Researcher: What is the target, and where does the antibody sit?

Modeller: It is an Hpt domain protein from Planctomycetaceae, possibly just one domain of it. The antibody Fv covers a mostly helical surface near its C-terminus. All structures and binding effects here come from prediction, not from laboratory measurement.

Researcher: The target sequence is MAHGVQTDHSFAASQAPVRSAFADDPDFAELVEFFVESMPERQDVMRNSFAAGDYDSLRVTAHQLKGAGGGYGFDSVSERAALLEQLCSEGGPHEIMAAMQDLLNYLDRVRA

The starting design is VH: EVKLVESGGGLVQPGGSRKLSCAASGFNLNEFLMAWVRQAPGKGPEWVAFINVLLGLIYYADTVTGRFTISRENAKNTLYLEMSSLRSEDTAMYYCAREDINVYKDEYSDYWGQGTSVTVSS VL: DVVMTQTPLSLPVSLGDQASISCRSSQSLLNSKGNNFVHWYLQKPGQSPKLLIYKASNRASGVPDRFSGSGSGTDFTLKISRVEAEDLGVYFCSQDVQLPITFGGGTKLEIK

Computed backbone of the complex, before any changes:
């Protein structure tokens, strides 16, 4: 418990939904749904990585989201993930938390 | 206008318990990192607990782990600090604080209440 | 834990004087991008602390330009070019390069 940080999975945020740029393309519907369904697990990985002080794993997850978001029609996911990836190397813990907060709040809005 | 108002302090005997409240107005406390920061007389501040609801993260300082519990009540937009097994070294002014970091603009700001005093003495 | 040591403990001044406050950390606060994760707070008499300078040299919103921060690594300085009555109080440095966040013991700026 190096930083005294613990996780609490009882929290949820609610705001207007964000749809894929490919939402109206039936050829992409299954892919977008798969991507969106993977978000809770990715959010949990990021929360747990931060709590463990494992900023390298957090950076890797952010890197993966940066690379994938645009391909599923969520350019804003890629943009937010890019900032988080940068701050995992260059920021302090509170800046990392702020970027995580912005990214995870946005991911809660993502819909198929 | 952002406002934080702490309450629930007072005199308590060693080994006793106390529950502090922080009523937040002008914002939803679930959208920000919220902290309890204490300051013993003549000393620097100490972050004893924080909660980031959107991230599902809670932090406790080693000095209070197992004795203090941070929580919130959404209906009242209120943050709490439950303190048990209190010791003389827990005597301090307890502040509720909100931390703002805008990573896109690289801008930091903070908001603090006026504090509530806890004195642990026989 | 990162130990923050401030000097002097008390700094008597006349209004209009220049004031200089020192903060040293037990380990480097510098990251690979050249940012120093040291912050300065002012606690005016009877008030809570308030952020003044973040990341060594950035003034928080509303902070007059007579306040400046400098230093790198482990040695940091807050300067007030011309002290005004509203500047009196206790100054704290803090670090958030790692958790837990830690503060110095304070420097009281007071009238001679």
């Amino acid at each position: 418990m190096a930083h005294g940080v613990q996780t609490d999975h009882s929290f949820a945020a609610s705001q207007a939904p964000v749809r894929s740029a490919f939402a109206d393309d039936p050829d992409f519907a299954e892919l977008v749904e798969f991507f969106v369904e993977s978000m809770p697990e990715r959010q949990d990985v990021m929360r747990n990585s931060f709590a463990a002080g494992d900023y390298d794993s957090l950076r890797v997850t952010a890197h993966q989201l940066k690379g994938a978001g645009g391909g599923y029609g969520f350019d804003s996911v890629s943009e937010r993930a890019a900032l988080l990836e940068q701050l995992c190397s260059e920021g302090g813990p509170h800046e990392i938390m702020a970027a995580m907060q912005d990214l995870l709040n946005y991911l809660d809005r993502v819909r198929a | 206008e952002v406002k934080l108002v702490e309450s629930g302090g007072g005199l308590v005997q060693p080994g006793g318990s106390r529950k502090l409240s922080c009523a937040a107005s002008g914002f939803n406390l679930n959208e920000f990192l919220m902290a309890w920061v204490r300051q013993a007389p003549g000393k620097g501040p100490e972050w004893v607990a924080f909660i980031n609801v959107l991230l599902g993260l809670i932090y406790y300082a080693d000095t209070v782990t197992g004795r203090f519990t941070i929580s919130r009540e959404n209906a009242k937009n209120t943050l709490y600090l439950e303190m048990s097994s209190l010791r003389s070294e827990d005597t301090a002014m307890y502040y509720c604080a909100r931390e703002d970091i805008n990573v896109y603009k690289d801008e930091y700001s903070d908001y603090w209440g006026q504090g509530t005093s806890v004195t642990v003495s026989s | 834990d990162v130990v923050m040591t401030q000097t002097p403990l008390s700094l008597p001044v006349s209004l209009g004087d220049q004031a200089s406050i020192s903060c040293r950390s037990s380990q480097s606060l510098l990251n690979s991008k050249g940012n120093n994760f040291v912050h300065w707070y002012l606690q005016k008499p009877g008030q809570s602390p308030k952020l003044l300078i973040y990341k060594a040299s950035n003034r928080a919103s509303g902070v007059p330009d007579r306040f400046s921060g400098s230093g790198s690594g482990t040695d940091f300085t807050l300067k007030i070019s011309r002290v005004e009555a509203e500047d009196l109080g206790v100054y704290f440095c803090s670090q958030d390069v790692q958790l837990p966040i830690t503060f110095g013991g304070g420097t009281k700026l007071e009238i001679k």

Numbering is sequential along each chain. H: and L: mark the heavy and light chains, and target residues have no prefix. The starting design is our baseline. What happens with isoleucine in place of H:Leu33 and phenylalanine in place of H:Tyr104?

Modeller: H:Leu33 rests against Met97, while H:Tyr104 contacts Leu83 and hydrogen-bonds to Asp102. Predicted affinity falls. Both new residues keep the packing, but phenylalanine lacks the hydroxyl that bonds to Asp102, a likely cost.

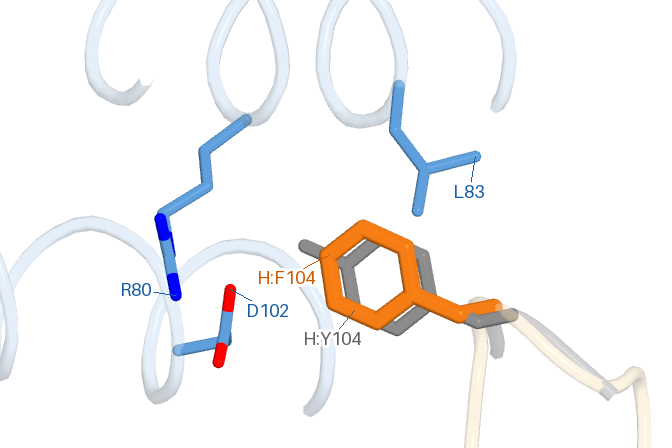
Phenylalanine in place of H:Tyr104 near Arg80, Leu83 and Asp102, with the old side chain gray, the new one orange and the target blue. Dashes in these pictures mark polar contacts in a single prediction; the description keeps to bonds found in a majority of the models.

Researcher: What about proline in place of H:Leu55 and serine in place of H:Gly56?

Modeller: The leucine lies against Met97, Met100 and Gln101, with a backbone hydrogen bond to Arg47. The glycine pairs with Asp8, backbone to backbone. Predicted affinity decreases sharply. Serine bonds to Arg47, but proline has no lasting contact and the antibody shifts. Lost nonpolar packing and a stiffer loop may both contribute.

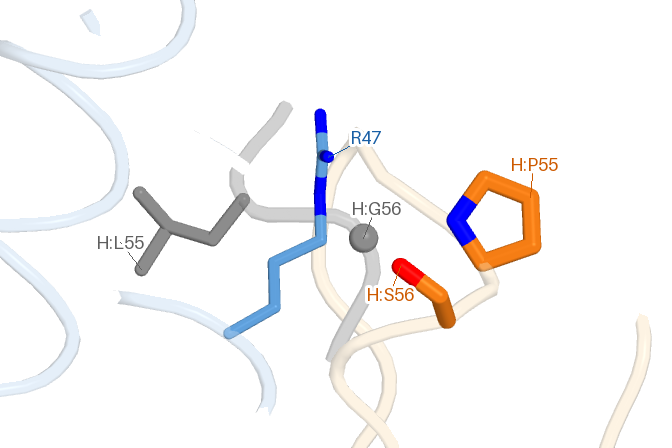
Proline in place of H:Leu55 and serine in place of H:Gly56 near Arg47, with the old binder overlaid on the new pose.

Researcher: And tyrosine in place of H:Val53, with lysine in place of H:Val103?

Modeller: H:Val53 has no regular target contact, whereas H:Val103 nestles among Leu83, Leu87, Glu95 and Ala99. The variant scores far below the baseline. Its placement is too uncertain to read contacts from. A long, charged lysine probably suits that mostly nonpolar patch poorly, though the tyrosine could also matter.

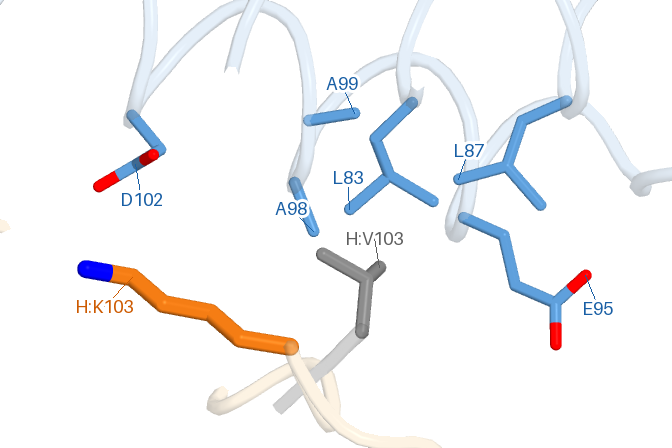
Lysine in place of H:Val103, overlaid on the earlier pose near Leu83, Leu87, Glu95 and Ala99.

Researcher: How does a trial of phenylalanine in place of H:Leu33 and valine in place of H:Leu57 fare?

Modeller: The first leucine touches Met97, and the second Thr7 and Phe50. The modelled interface deteriorates. The new ring reaches Met97 and Ala98, valine keeps only Phe50, and the pose moves. Extra bulk at one position and shorter reach at the other may unsettle the fit.

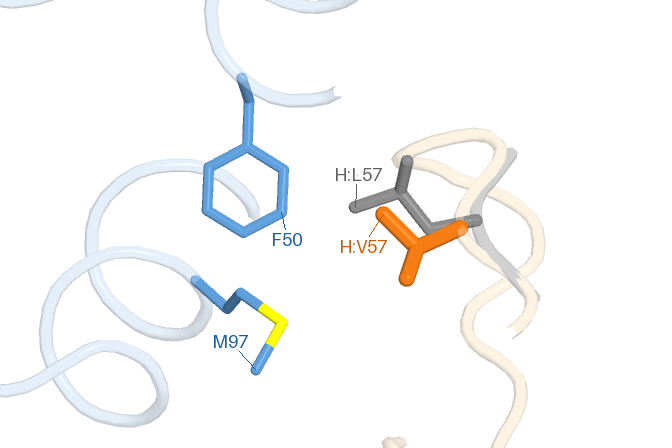
Valine in place of H:Leu57 near Phe50 and Met97, with the old binder overlaid on the new pose.

Researcher: Suppose we put leucine in place of H:Phe50 and threonine in place of H:Ile58?

Modeller: H:Phe50 presses on Met97, and the backbone of H:Ile58 bonds to that of Gln6. Predicted affinity decreases. Neither replacement holds a contact, and as the antibody shifts, H:Leu33 leaves Met97 and H:Trp47 leaves His94. The aromatic ring may have supported this cluster.

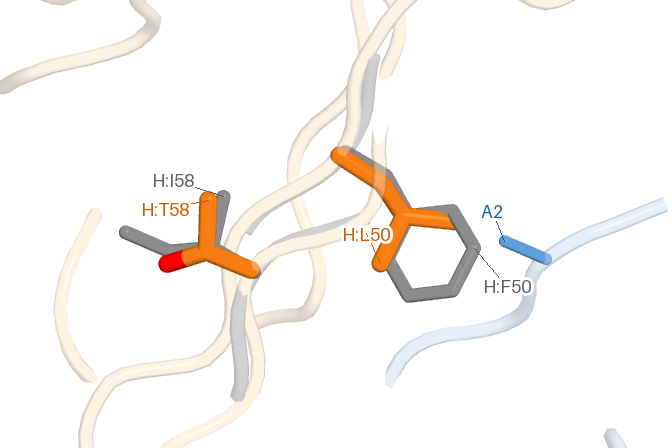
Threonine in place of H:Ile58 and leucine in place of H:Phe50, with Ala2 drawn and the old binder overlaid on the new pose.

Researcher: What of glutamine in place of H:Leu33 and isoleucine in place of H:Gly56?

Modeller: Those positions supply Met97 packing and the Asp8 backbone bond, respectively. This design scores below the baseline. Glutamine still meets Met97, while isoleucine trades the bond for contact with His3 and Arg47. A polar amide may suit methionine less well, and the loop may need glycine's flexibility.

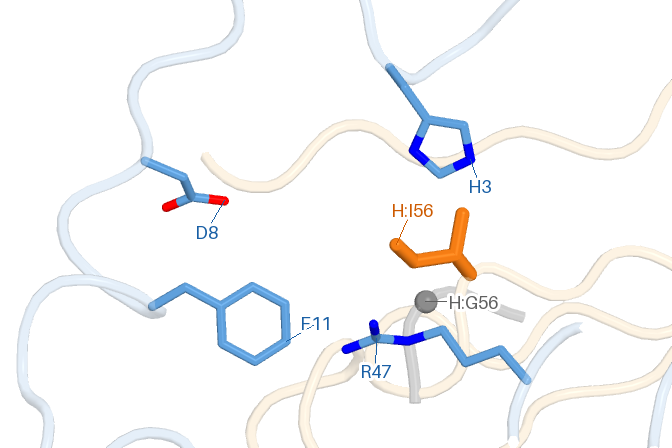
Isoleucine in place of H:Gly56 near His3, Asp8, Phe11 and Arg47.

Researcher: Now isoleucine in place of H:Val53 and phenylalanine in place of H:Leu55?

Modeller: The valine has no stable partner on the target, while the leucine engages Arg47, Met97, Met100 and Gln101. Predicted affinity falls steeply. Isoleucine remains out of contact. Phenylalanine keeps the packing and adds Leu104, but the Arg47 backbone bond goes. The ring may distort the loop, although the contacts hardly explain so large a drop.

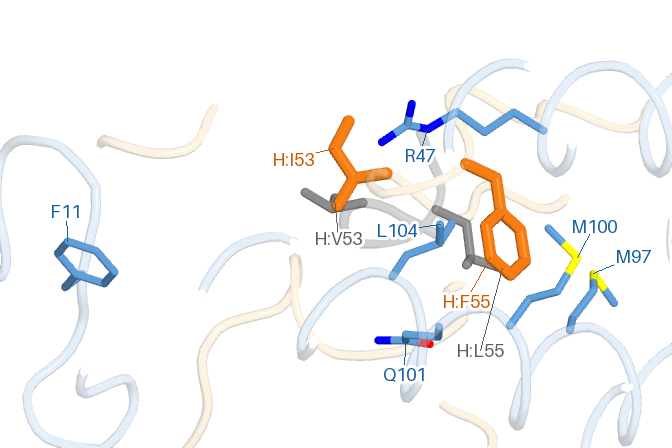
Phenylalanine in place of H:Leu55 and isoleucine in place of H:Val53, with Arg47, Met97, Met100, Gln101 and Leu104.

Researcher: What follows from valine in place of H:Phe32 and threonine in place of L:Asp96?

Modeller: H:Phe32 only grazes Gln101, and L:Asp96 brushes Gly92, Pro93 and His94. The modelled interface deteriorates. Both replacements stay peripheral, but L:Lys55 loses its salt bridge to Glu95. That may outweigh the relief of H:Asp106 no longer sitting near the same negative charge.

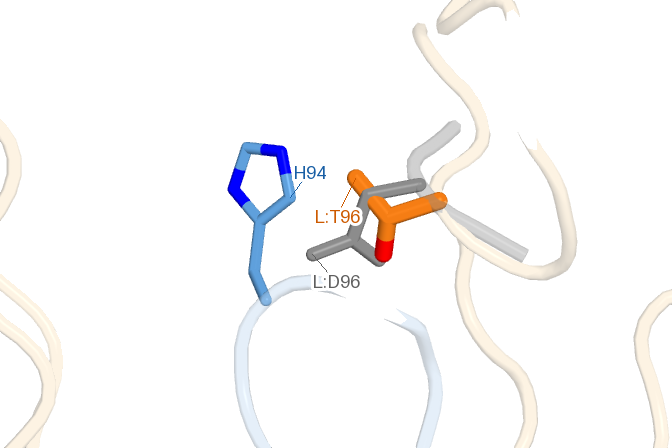
Threonine in place of L:Asp96 beside His94.

Researcher: And glutamine in place of H:Phe50, with tryptophan in place of H:Leu55?

Modeller: Both original residues cover Met97, and the leucine also meets Arg47, Met100 and Gln101. Predicted affinity falls. In a shifted pose, glutamine bonds to His94 and tryptophan lies against His9, Arg47 and Leu104. Neither covers Met97, and the new contacts apparently cannot compensate.

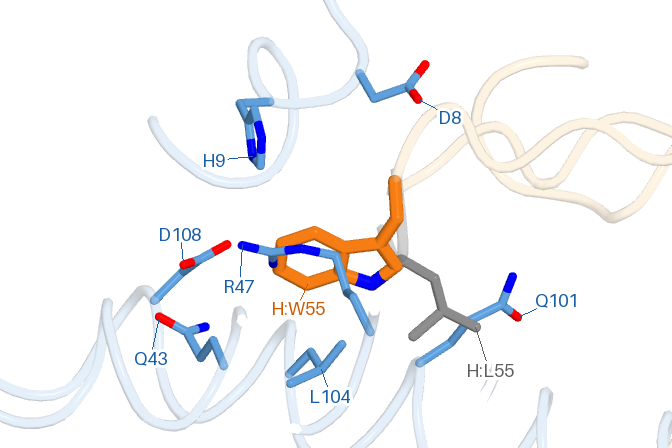
Tryptophan in place of H:Leu55 near His9, Arg47, Gln101 and Leu104.

Researcher: How about phenylalanine in place of H:Leu55 with lysine in place of H:Ile58?

Modeller: The leucine provides its methionine and Gln101 packing and the Arg47 bond, and the isoleucine bonds to Gln6. The pair scores far below the baseline. The antibody moves, lysine finds no partner, and both backbone bonds disappear. Phenylalanine touches Arg47, Met100, Gln101 and Leu104 but misses Met97. Two large drops cast suspicion on this ring, though neither trial isolates it.

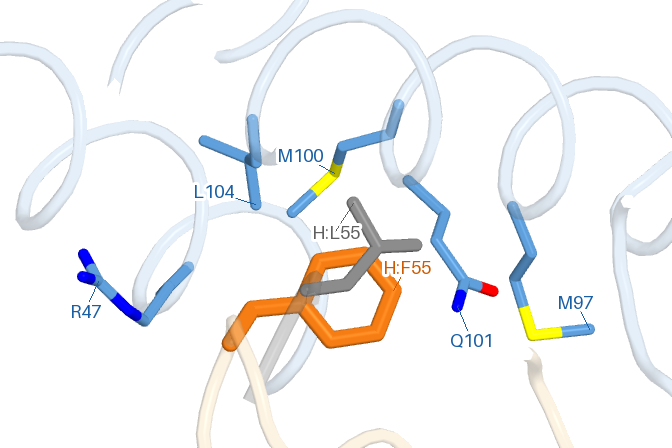
Phenylalanine in place of H:Leu55 near Arg47, Met97, Met100, Gln101 and Leu104, with the old binder overlaid on the new pose.

Researcher: What do serine in place of H:Leu33 and glycine in place of H:Leu57 do?

Modeller: These leucines cover Met97, Thr7 and Phe50 between them. There is a large decrease in predicted affinity. Serine scarcely reaches Met97, glycine holds nothing, and the shifted antibody loses packing on His94. Such small residues probably leave nonpolar surface uncovered.

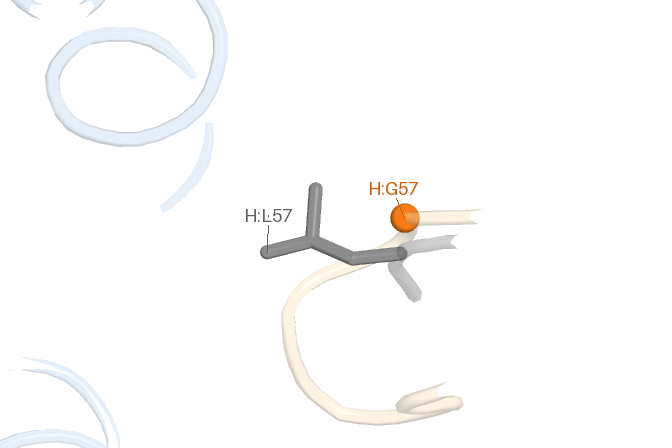
Glycine in place of H:Leu57, with the old binder overlaid on the new pose and no target residue close enough to draw.

Researcher: What about glutamine in place of H:Glu31 and isoleucine in place of H:Leu54?

Modeller: Both originals meet Gln101, the glutamate through a backbone hydrogen bond and the leucine by packing. Predicted affinity rises, and this becomes the baseline. Glutamine keeps the bond. Isoleucine retains Gln101, adds Leu104 and Asn105, and makes a backbone bond to Arg47. Its branched shape may fit the helix better, though removing glutamate's charge could also help.

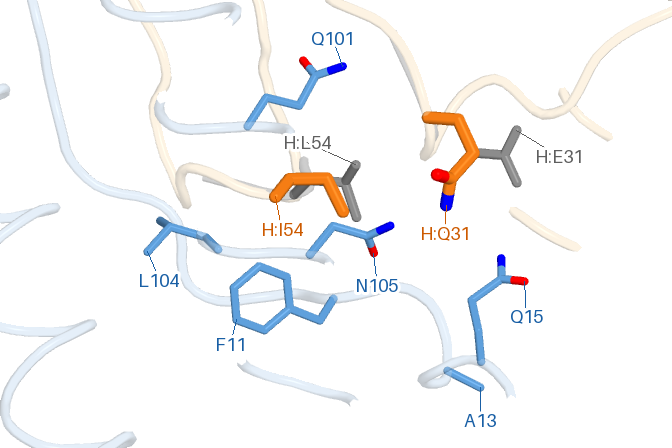
Isoleucine in place of H:Leu54 and glutamine in place of H:Glu31, with Gln15, Gln101, Leu104 and Asn105.

Researcher: From there, tyrosine in place of H:Asn30 and isoleucine in place of L:Leu99?

Modeller: The asparagine just skims Ala12, and in this baseline the leucine lightly touches His3, Val5, Pro93 and His94. The modelled interface improves, so both substitutions carry forward. Tyrosine makes no persistent contact, while isoleucine settles against Phe50 and Pro93. Firmer nonpolar packing is a plausible reason, but an indirect effect of the tyrosine remains possible.

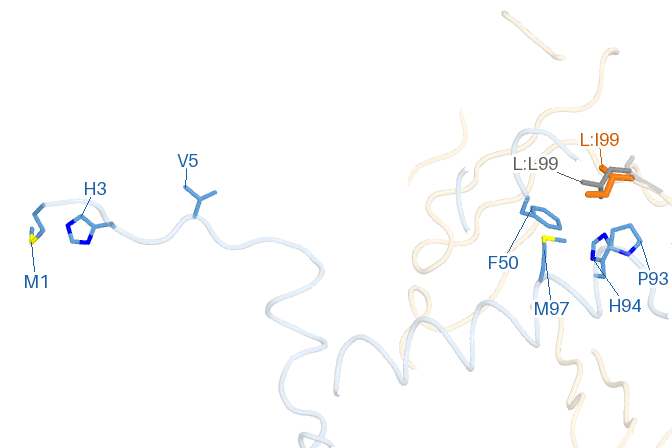
Isoleucine in place of L:Leu99 near Phe50, Pro93, His94 and Met97.

Researcher: And valine in place of H:Ile101, with tyrosine in place of L:Phe37?

Modeller: H:Ile101 contacts His94 and Ala98, and L:Phe37 lies over Gly91, Gly92 and Glu95. The variant scores below the new baseline. Tyrosine adds a hydrogen bond to Glu95, but valine exchanges Ala98 for Glu95, and H:Glu99 stops packing on His94. Looser packing may cost more than the bond gains.

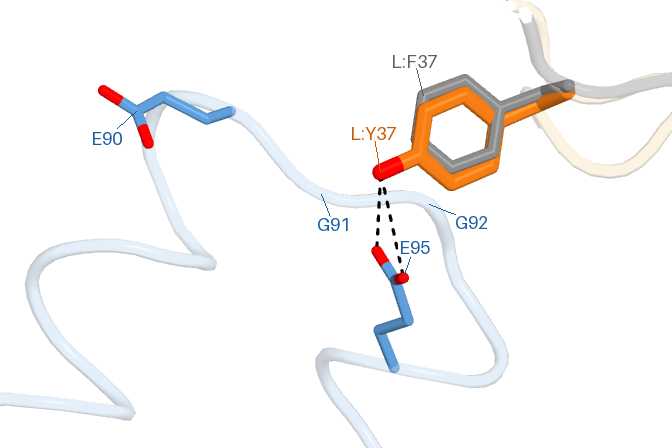
Tyrosine in place of L:Phe37 beside Glu90, Gly91, Gly92 and Glu95.

Researcher: Which design is best overall?

Modeller: The one carrying H:Tyr30, H:Gln31, H:Ile54 and L:Ile99. It scores far above the start, with a confidently predicted interface. Its sequence is VH: EVKLVESGGGLVQPGGSRKLSCAASGFNLYQFLMAWVRQAPGKGPEWVAFINVILGLIYYADTVTGRFTISRENAKNTLYLEMSSLRSEDTAMYYCAREDINVYKDEYSDYWGQGTSVTVSS VL: DVVMTQTPLSLPVSLGDQASISCRSSQSLLNSKGNNFVHWYLQKPGQSPKLLIYKASNRASGVPDRFSGSGSGTDFTLKISRVEAEDLGVYFCSQDVQIPITFGGGTKLEIK

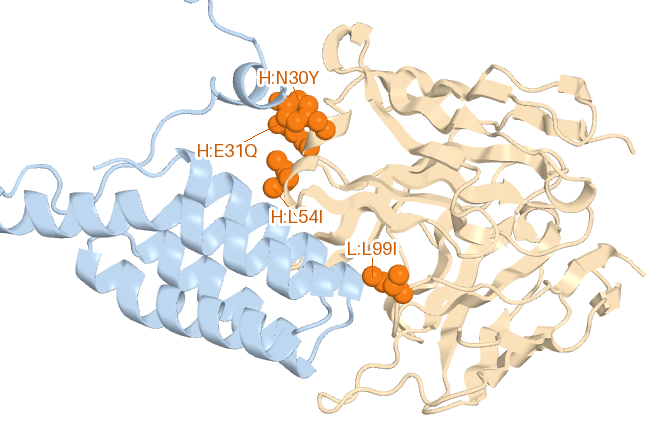
The final complex, with the target pale blue, the binder pale orange and the changed side chains as orange spheres.

Researcher: What does this target want from a binder?

Modeller: The predictions favor well-fitted nonpolar side chains: H:Leu33, H:Phe50 and H:Leu55 around Met97, H:Leu57 and L:Ile99 on Phe50, H:Ile54 by Gln101, H:Ile101 on His94 and Ala98, and H:Val103 by Leu83 and Leu87. Polar partners complete the interface: H:Tyr104 for Asp102, H:Glu99 for His94, H:Gln31 and H:Asn52 for Gln101, and L:Lys33 and L:Lys55 for Glu90 and Glu95.

Since substitutions come in pairs, individual blame is uncertain. Still, the predictions argue against aromatics or proline at H:55, replacing H:Gly56, shrinking the nonpolar contacts, putting charge at H:103, or giving up packing for a new hydrogen bond.